# Editing a nanobody against a Zn-ribbon OB-fold protein

Our target was a Zn-ribbon domain-containing OB-fold protein from Sphingomonadaceae, or possibly one domain of it.

Here is its sequence: MIEASPKDLDAPYWAALEQGRLNLPTCKNCGVWHWPPVSRCAECDSWGLDWHDIPLEGEIFSWTRTWHPFGGTEGLEKPFVTVVVAIPAAGNRRLMGLLEGVADTAPVPIGAAVKGRVSHTRYGETEIPTILWHLAARDGDAQ

And here is the starting binder, a 113-residue nanobody: QVQLQESGGGLVQPGGSLRLSCAASGTIISLYLMGWYRQAPGKERELVASIDYSGTTKYAESVEGRFTISRDNVKNTLYLQMNSLKPEDTAMYYCRDISYGSWGQGTQVTVSS

Modelled complex:
Amino acid sequence: MIEASPKDLDAPYWAALEQGRLNLPTCKNCGVWHWPPVSRCAECDSWGLDWHDIPLEGEIFSWTRTWHPFGGTEGLEKPFVTVVVAIPAAGNRRLMGLLEGVADTAPVPIGAAVKGRVSHTRYGETEIPTILWHLAARDGDAQ
Amino acid sequence: QVQLQESGGGLVQPGGSLRLSCAASGTIISLYLMGWYRQAPGKERELVASIDYSGTTKYAESVEGRFTISRDNVKNTLYLQMNSLKPEDTAMYYCRDISYGSWGQGTQVTVSS
Repeated sequence: MIEASPKDLDAPYWAALEQGRLNLPTCKNCGVWHWPPVSRCAECDSWGLDWHDIPLEGEIFSWTRTWHPFGGTEGLEKPFVTVVVAIPAAGNRRLMGLLEGVADTAPVPIGAAVKGRVSHTRYGETEIPTILWHLAARDGDAQ
Repeated sequence: QVQLQESGGGLVQPGGSLRLSCAASGTIISLYLMGWYRQAPGKERELVASIDYSGTTKYAESVEGRFTISRDNVKNTLYLQMNSLKPEDTAMYYCRDISYGSWGQGTQVTVSS
């Protein structure tokens, strides 16, 4: 279906999201994490990636709250919060997603543990799989 | 305070087999990407095999079909079954928690010519 191109290096990421899983890559030779993916490893100069299933868990690194629709965000409930989430199980590589379950004006707790689920988000006329992050349950967890 | 302790290395004739073990503590290996690396004299460390969160395994081309990575989640132990060993497999073998970057101390495998 999709034409092969150099920019399709992340196709396994999207395919896994469609099935509710998070896949992230390492260099096939030396095992260094790469995100975004690259075809040639900067560490050992070899070619090729291996893709691995990773828990949908992380820590909030940064956030932005958006009150006005931009570039196809008209279908999102406003305000919406975009987060950058560090993934410790993948060498602290960072992923973007939406944060749910936070009051409209509440500060977003940087460093807080989050768990993700895969949903689909409509951006303009395109519906793509996205990770919806939520703060981890407080039963015995630190905030 | 992740600790990874390898064992099971030794001297073996070509065509022989060895099973490496890596006892882990301070981590839960079933939750993370775990792997075996090797370093031959004068060479850089290379990834030999990995097993991820879902149990999916990957192998270097040089060992595919001969080596098998596995884990015992009750014992929290990672294994590498190495069959049909060749002199080229001679190396120090390392267990690694690839998710967090922790290394074991290594175990020597020597395949006599």

The site ran along the target's strand from D50 to D53, continued through I54 and P55, and took in the loops around N29 to W33 and P88 to G91. The binder's CDR2 lay against the strand, while CDR1 and CDR3 reached W33 and A89, and the framework met N29 and C30. Numbering is sequential along each chain and follows no antibody scheme.

Every structure and every change in binding was computed, and none was measured. Each trial began from the best design so far, which we'll call the current lead.

## 1. Y32R, S50L and R96N

After Y32R, S50L and R96N, the binder was predicted to hold the target far more loosely than the starting design did. Its Y32, in CDR1, had rested on the target's A89, while S50 in CDR2 grazed the target's H52, and R96 in CDR3 grazed C30 and G31. The variant had no reliable pose, and we couldn't single out one edit as the cause.

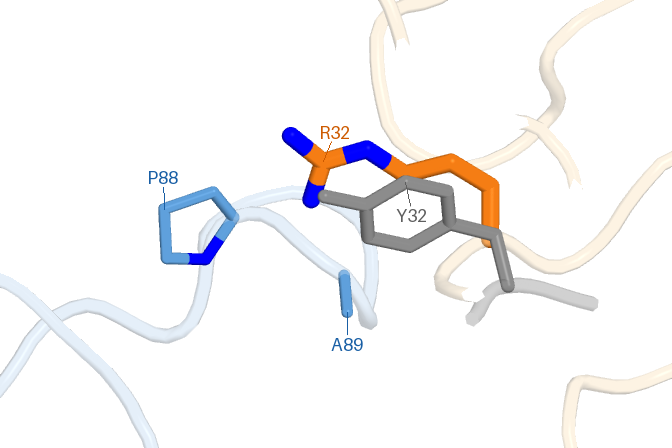
Y32R near the target's P88 and A89, with the old side chain gray, the new one orange and target residues blue. Each close-up shows one of several predicted models, with close polar atoms joined by dashes; the text goes by what most predictions agree on, which may be fewer bonds.

## 2. Y32F, D52Y and K58R

Y32F, D52Y and K58R likely made a far looser binder than the current lead. In CDR2, D52 had sat against the target's H52 and D53, hydrogen-bonding to the D53 backbone, and K58 had bonded to the backbone of the target's W51. No convincing complex emerged. Y32F and K58R were conservative, so crowding by the new tyrosine was a plausible but unproven explanation.

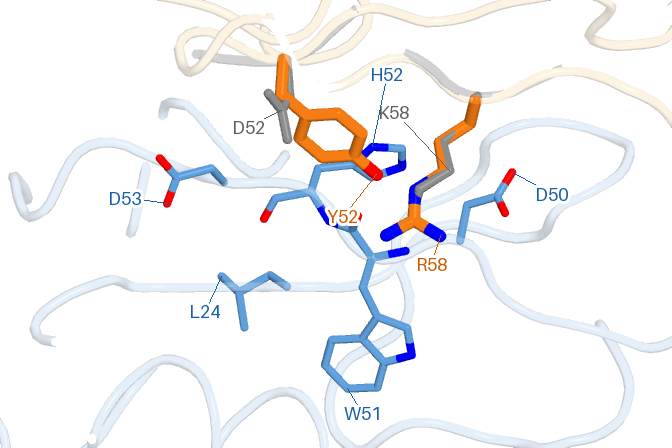
D52Y and K58R laid onto the earlier pose, near the target's D50, W51, H52 and D53.

## 3. Y100S

For Y100S, in CDR3, the computed verdict was an improved binder. The tyrosine had leaned on the target's P88, whereas the serine made no lasting contact. The framework also lost hydrogen bonds to the target's N29 and C30, and the binder's I98 stopped packing against W33. The contacts therefore didn't explain the gain. Y100S was carried forward.

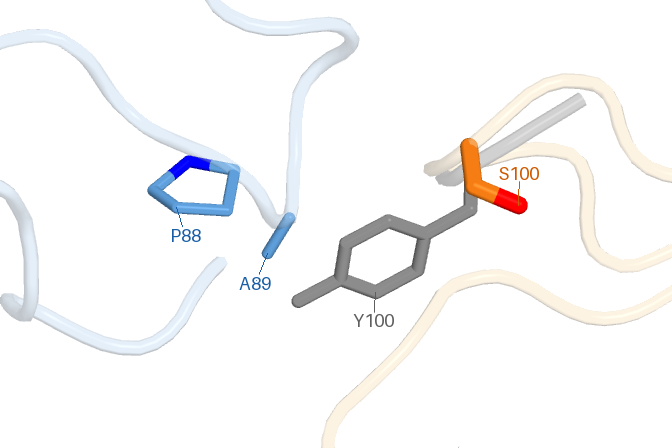
Y100S beside the target's P88 and A89.

## 4. S99M

When S99M was introduced into the current lead, predicted binding declined sharply. This CDR3 serine had nestled against the target's A89 and hydrogen-bonded to the backbones of A89 and G91. With methionine, the binder could not be placed reliably. Perhaps the longer, nonpolar side chain didn't fit so close to the target's loop.

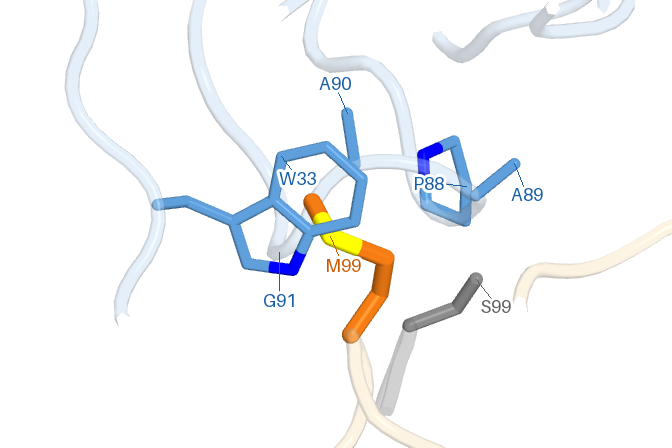
S99M laid onto the earlier pose, near the target's W33, A89 and G91.

## 5. Y32F and S54N

The predicted consequence of Y32F and S54N for complex formation was a large loss. The binder's Y32 had covered the target's A89, and S54, in CDR2, had touched D53. One edit removed a hydroxyl and the other enlarged a small side chain. With no dependable pose, either or both could have been responsible.

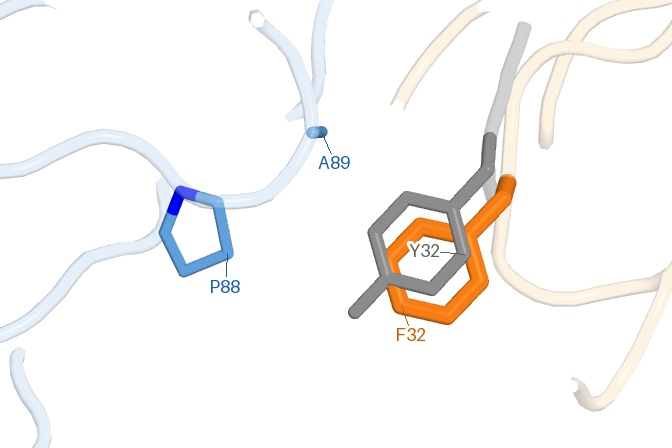
Y32F next to the target's P88 and A89.

## 6. Y32E and K58E

After Y32E and K58E, the modelled binder held on more loosely than the current lead. K58 had formed a salt bridge with the target's D50, so reversing its charge could have brought repulsion. The binder took a different pose: E32 lay against the target's V102 and L135 and bonded to the A103 backbone, while E58 bonded to H134.

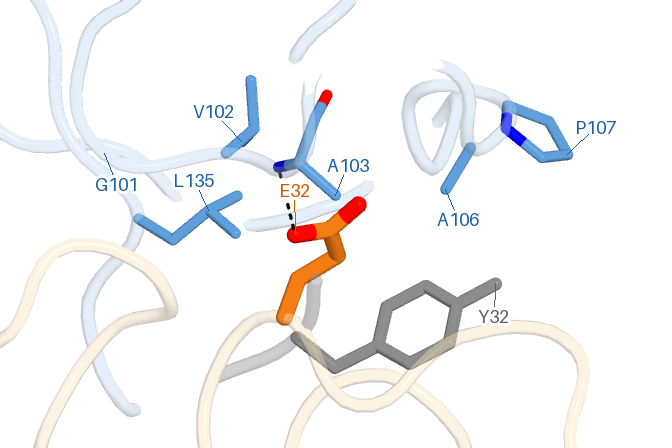
Y32E near the target's V102, A103 and L135, with the old binder laid onto the new pose.

## 7. S54D

S54D alone likely made the binder far looser than the current lead. The serine had packed against the target's D53, and the aspartate variant found no trustworthy pose. Like charges may have repelled, but asparagine here had also been part of a large loss, so size may have mattered too.

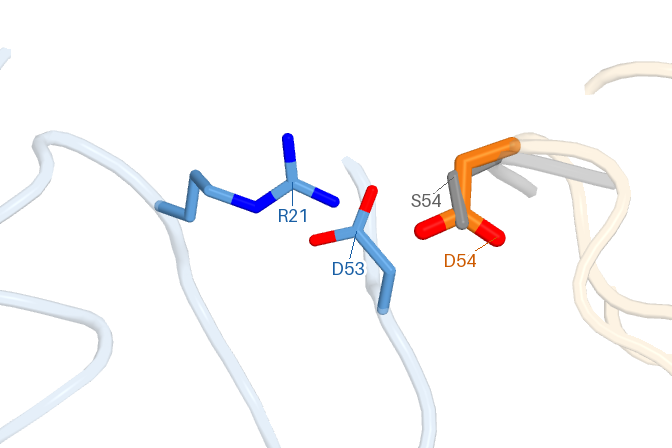
S54D laid onto the earlier pose, near the target's R21 and D53.

## 8. L33Q, D52H and K58Y

For L33Q, D52H and K58Y, the computed verdict was a severely impaired binder. In CDR1, L33 had offered a hydrophobic surface to the target's W33 and H52, a job for which polar glutamine is less suited. The other edits put rings where D52 and K58 had gripped the target's strand. No credible complex appeared, and the effects couldn't be separated.

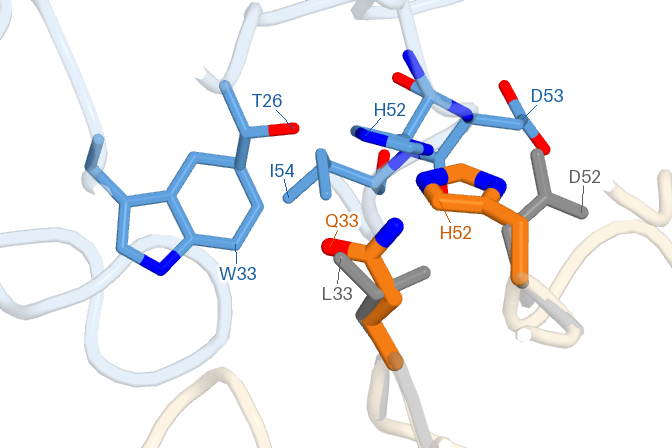
D52H and L33Q laid onto the earlier pose, near the target's W33, H52 and D53.

## 9. L31D and D52T

When L31D and D52T were introduced, predicted binding fell steeply. L31, in CDR1, had only brushed the target's P55 and A89, while the binder's D52 had bonded to the D53 backbone. The pose became uncertain. Threonine may have been too short to keep that bond, or the new aspartate may have been unwelcome near the target's E57.

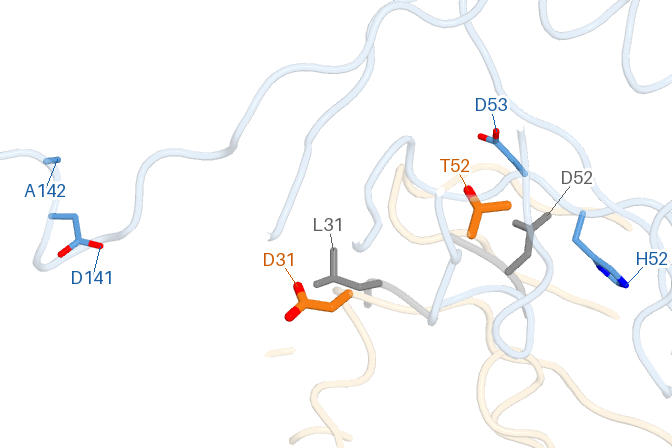
D52T and L31D, with the target's H52, D53, D141 and A142.

## 10. L31R and Y53F

The predicted consequence of L31R and Y53F was a gain in binding. Where leucine had hardly reached the target, R31 formed a salt bridge with E57. In CDR2, F53 kept the tyrosine's packing on the target's D53, I54 and P55, and regained a backbone-to-backbone hydrogen bond with D53 that the starting design had made. Either edit could have helped, and both were carried forward.

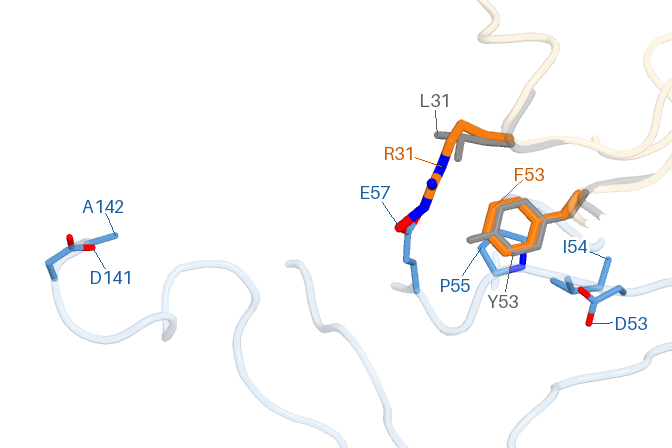
Y53F and L31R, with the target's D53, I54, P55 and E57.

## 11. D52S and I98E

After D52S and I98E, the binder was expected to hold on far more loosely than the current lead. Serine shortened the side chain that had met the target's H52 and D53. Glutamate put a charge in CDR3 where I98 had made a backbone hydrogen bond with the target's W33. No reliable pose remained to tell us which mattered more.

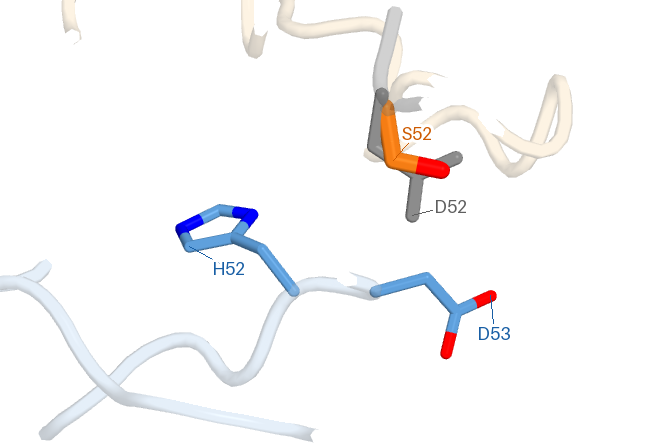
D52S beside the target's H52 and D53.

## 12. F53N

F53N likely made a looser binder than the current lead. Asparagine kept the backbone bond and the packing along the target's D53, I54 and P55, and even added a hydrogen bond to D53. We could infer that a broad ring covered this stretch better than a small amide did.

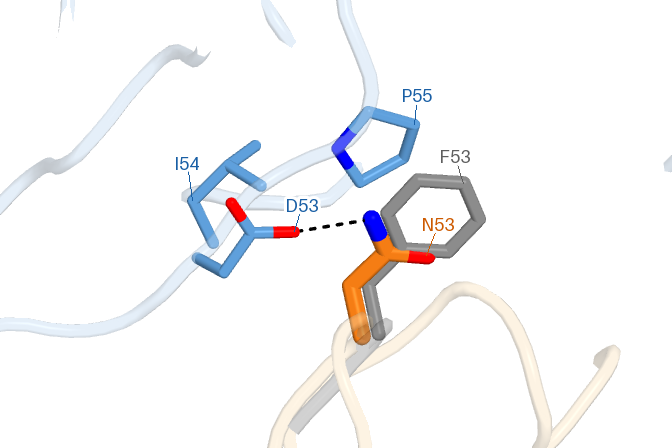
F53N against the target's D53, I54 and P55.

## 13. K58Y

For K58Y on its own, the computed verdict was an impaired binder. Tyrosine kept lysine's bond to the target's W51 backbone and packed against D50 and H52. Elsewhere, the framework's Y37 regained a bond to the target's C30, but F53 lost its backbone bond with D53. The ring may have disturbed CDR2's fit, and it removed a positive charge near the acidic D50.

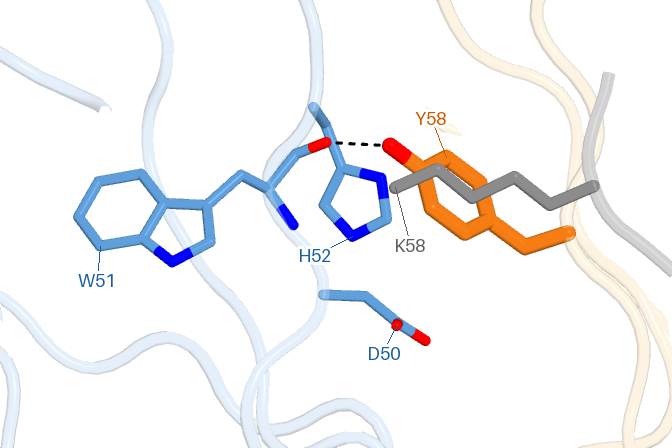
K58Y beside the target's D50, W51 and H52.

## 14. M34F and T56S

When M34F and T56S were introduced, predicted binding held roughly steady. Neither position, in CDR1 and CDR2 respectively, touched the target consistently before or after, which may be why so little changed. The current lead stayed as it was.

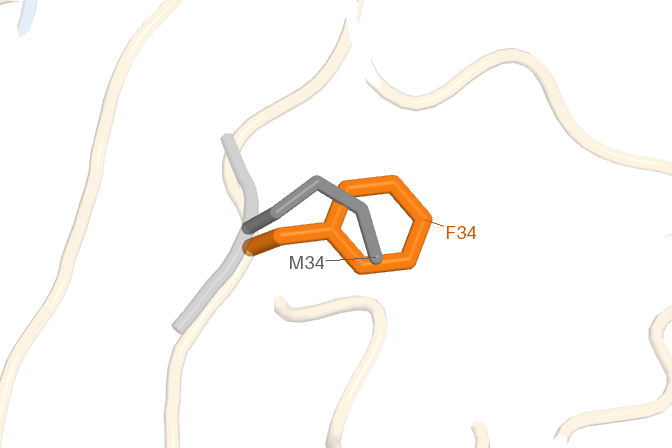
M34F, with no target residue close enough to be drawn.

## 15. F53L

The predicted consequence of F53L was a large loss of binding. Leucine still lay on the target's D53, I54 and P55, but the backbone bond with D53 disappeared. The binder's D52 also stopped packing on D53, and K58 lost its bond to W51. Since leucine fared worse than asparagine, hydrophobicity alone seemed insufficient, and a flat ring may have helped seat CDR2.

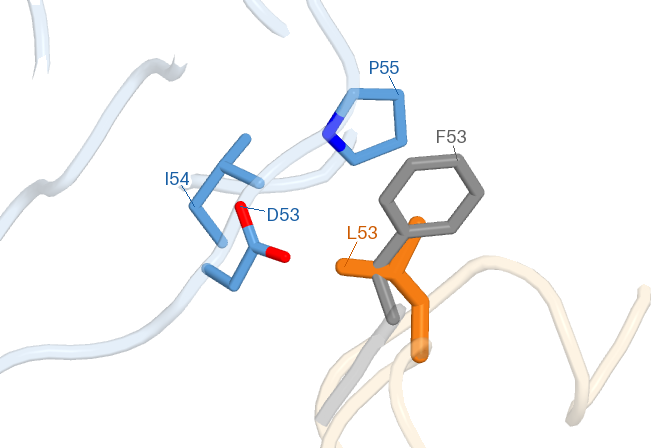
F53L against the target's D53, I54 and P55.

## 16. I28T, T56S and I98N

After I28T, T56S and I98N, the binder was predicted to hold on more tightly than the current lead. Positions 28, in CDR1, and 56 stayed clear of steady contact. N98 kept the backbone bond to the target's W33, packed against that residue and added a hydrogen bond to the G31 backbone.

Around it, the framework's Y37 settled on the target's G31 and L47 recovered its backbone bond with N29, while R96 lost a bond to C30 and S99 lost its bonds to A89 and G91. I98N was the likeliest contributor, though it was never tried alone. All three edits were kept.

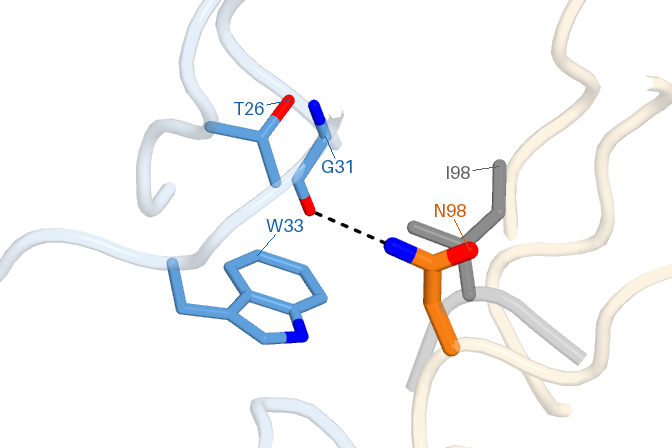
I98N near the target's T26, G31 and W33.

## What this target wanted

The best design carried I28T, L31R, Y53F, T56S, I98N and Y100S. It had a confidently modelled interface and was predicted to bind far better than the start.

Here is its sequence: QVQLQESGGGLVQPGGSLRLSCAASGTTISRYLMGWYRQAPGKERELVASIDFSGSTKYAESVEGRFTISRDNVKNTLYLQMNSLKPEDTAMYYCRDNSSGSWGQGTQVTVSS

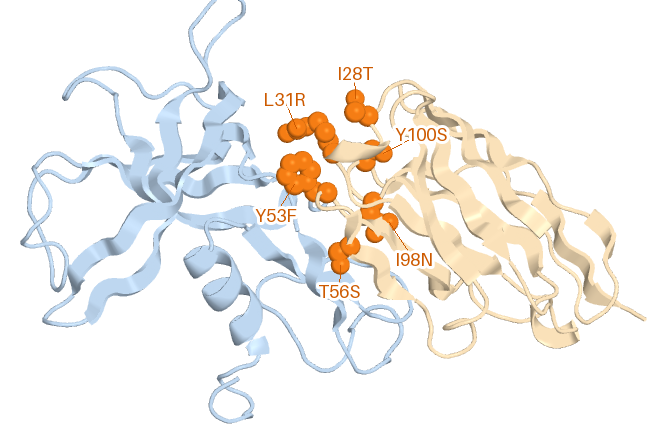
The whole final complex, with the target pale blue, the binder pale orange and side chains that differ from the start as orange spheres.

The predictions favored a CDR2 seated closely along the target's strand, with an aromatic ring at 53 over I54 and P55, a small neutral serine at 54, and lysine at 58 near D50 and W51. Every replacement of the binder's D52 accompanied a large loss, although always alongside other edits.

In CDR1, they favored arginine at 31, reaching the target's E57, with Y32 on A89 and hydrophobic L33 on W33 and H52, though none was tested alone. In CDR3, they favored a neutral amide at 98 beside the target's G31 and W33, and small serines at 99 and 100.

What the predictions advised against was bulk at 99, a nonaromatic side chain at 53, tyrosine at 58, and acidic residues placed beside the target's own acids. Extra contacts were no guarantee of better predicted binding, particularly when CDR2 lost its backbone hydrogen bond to the target.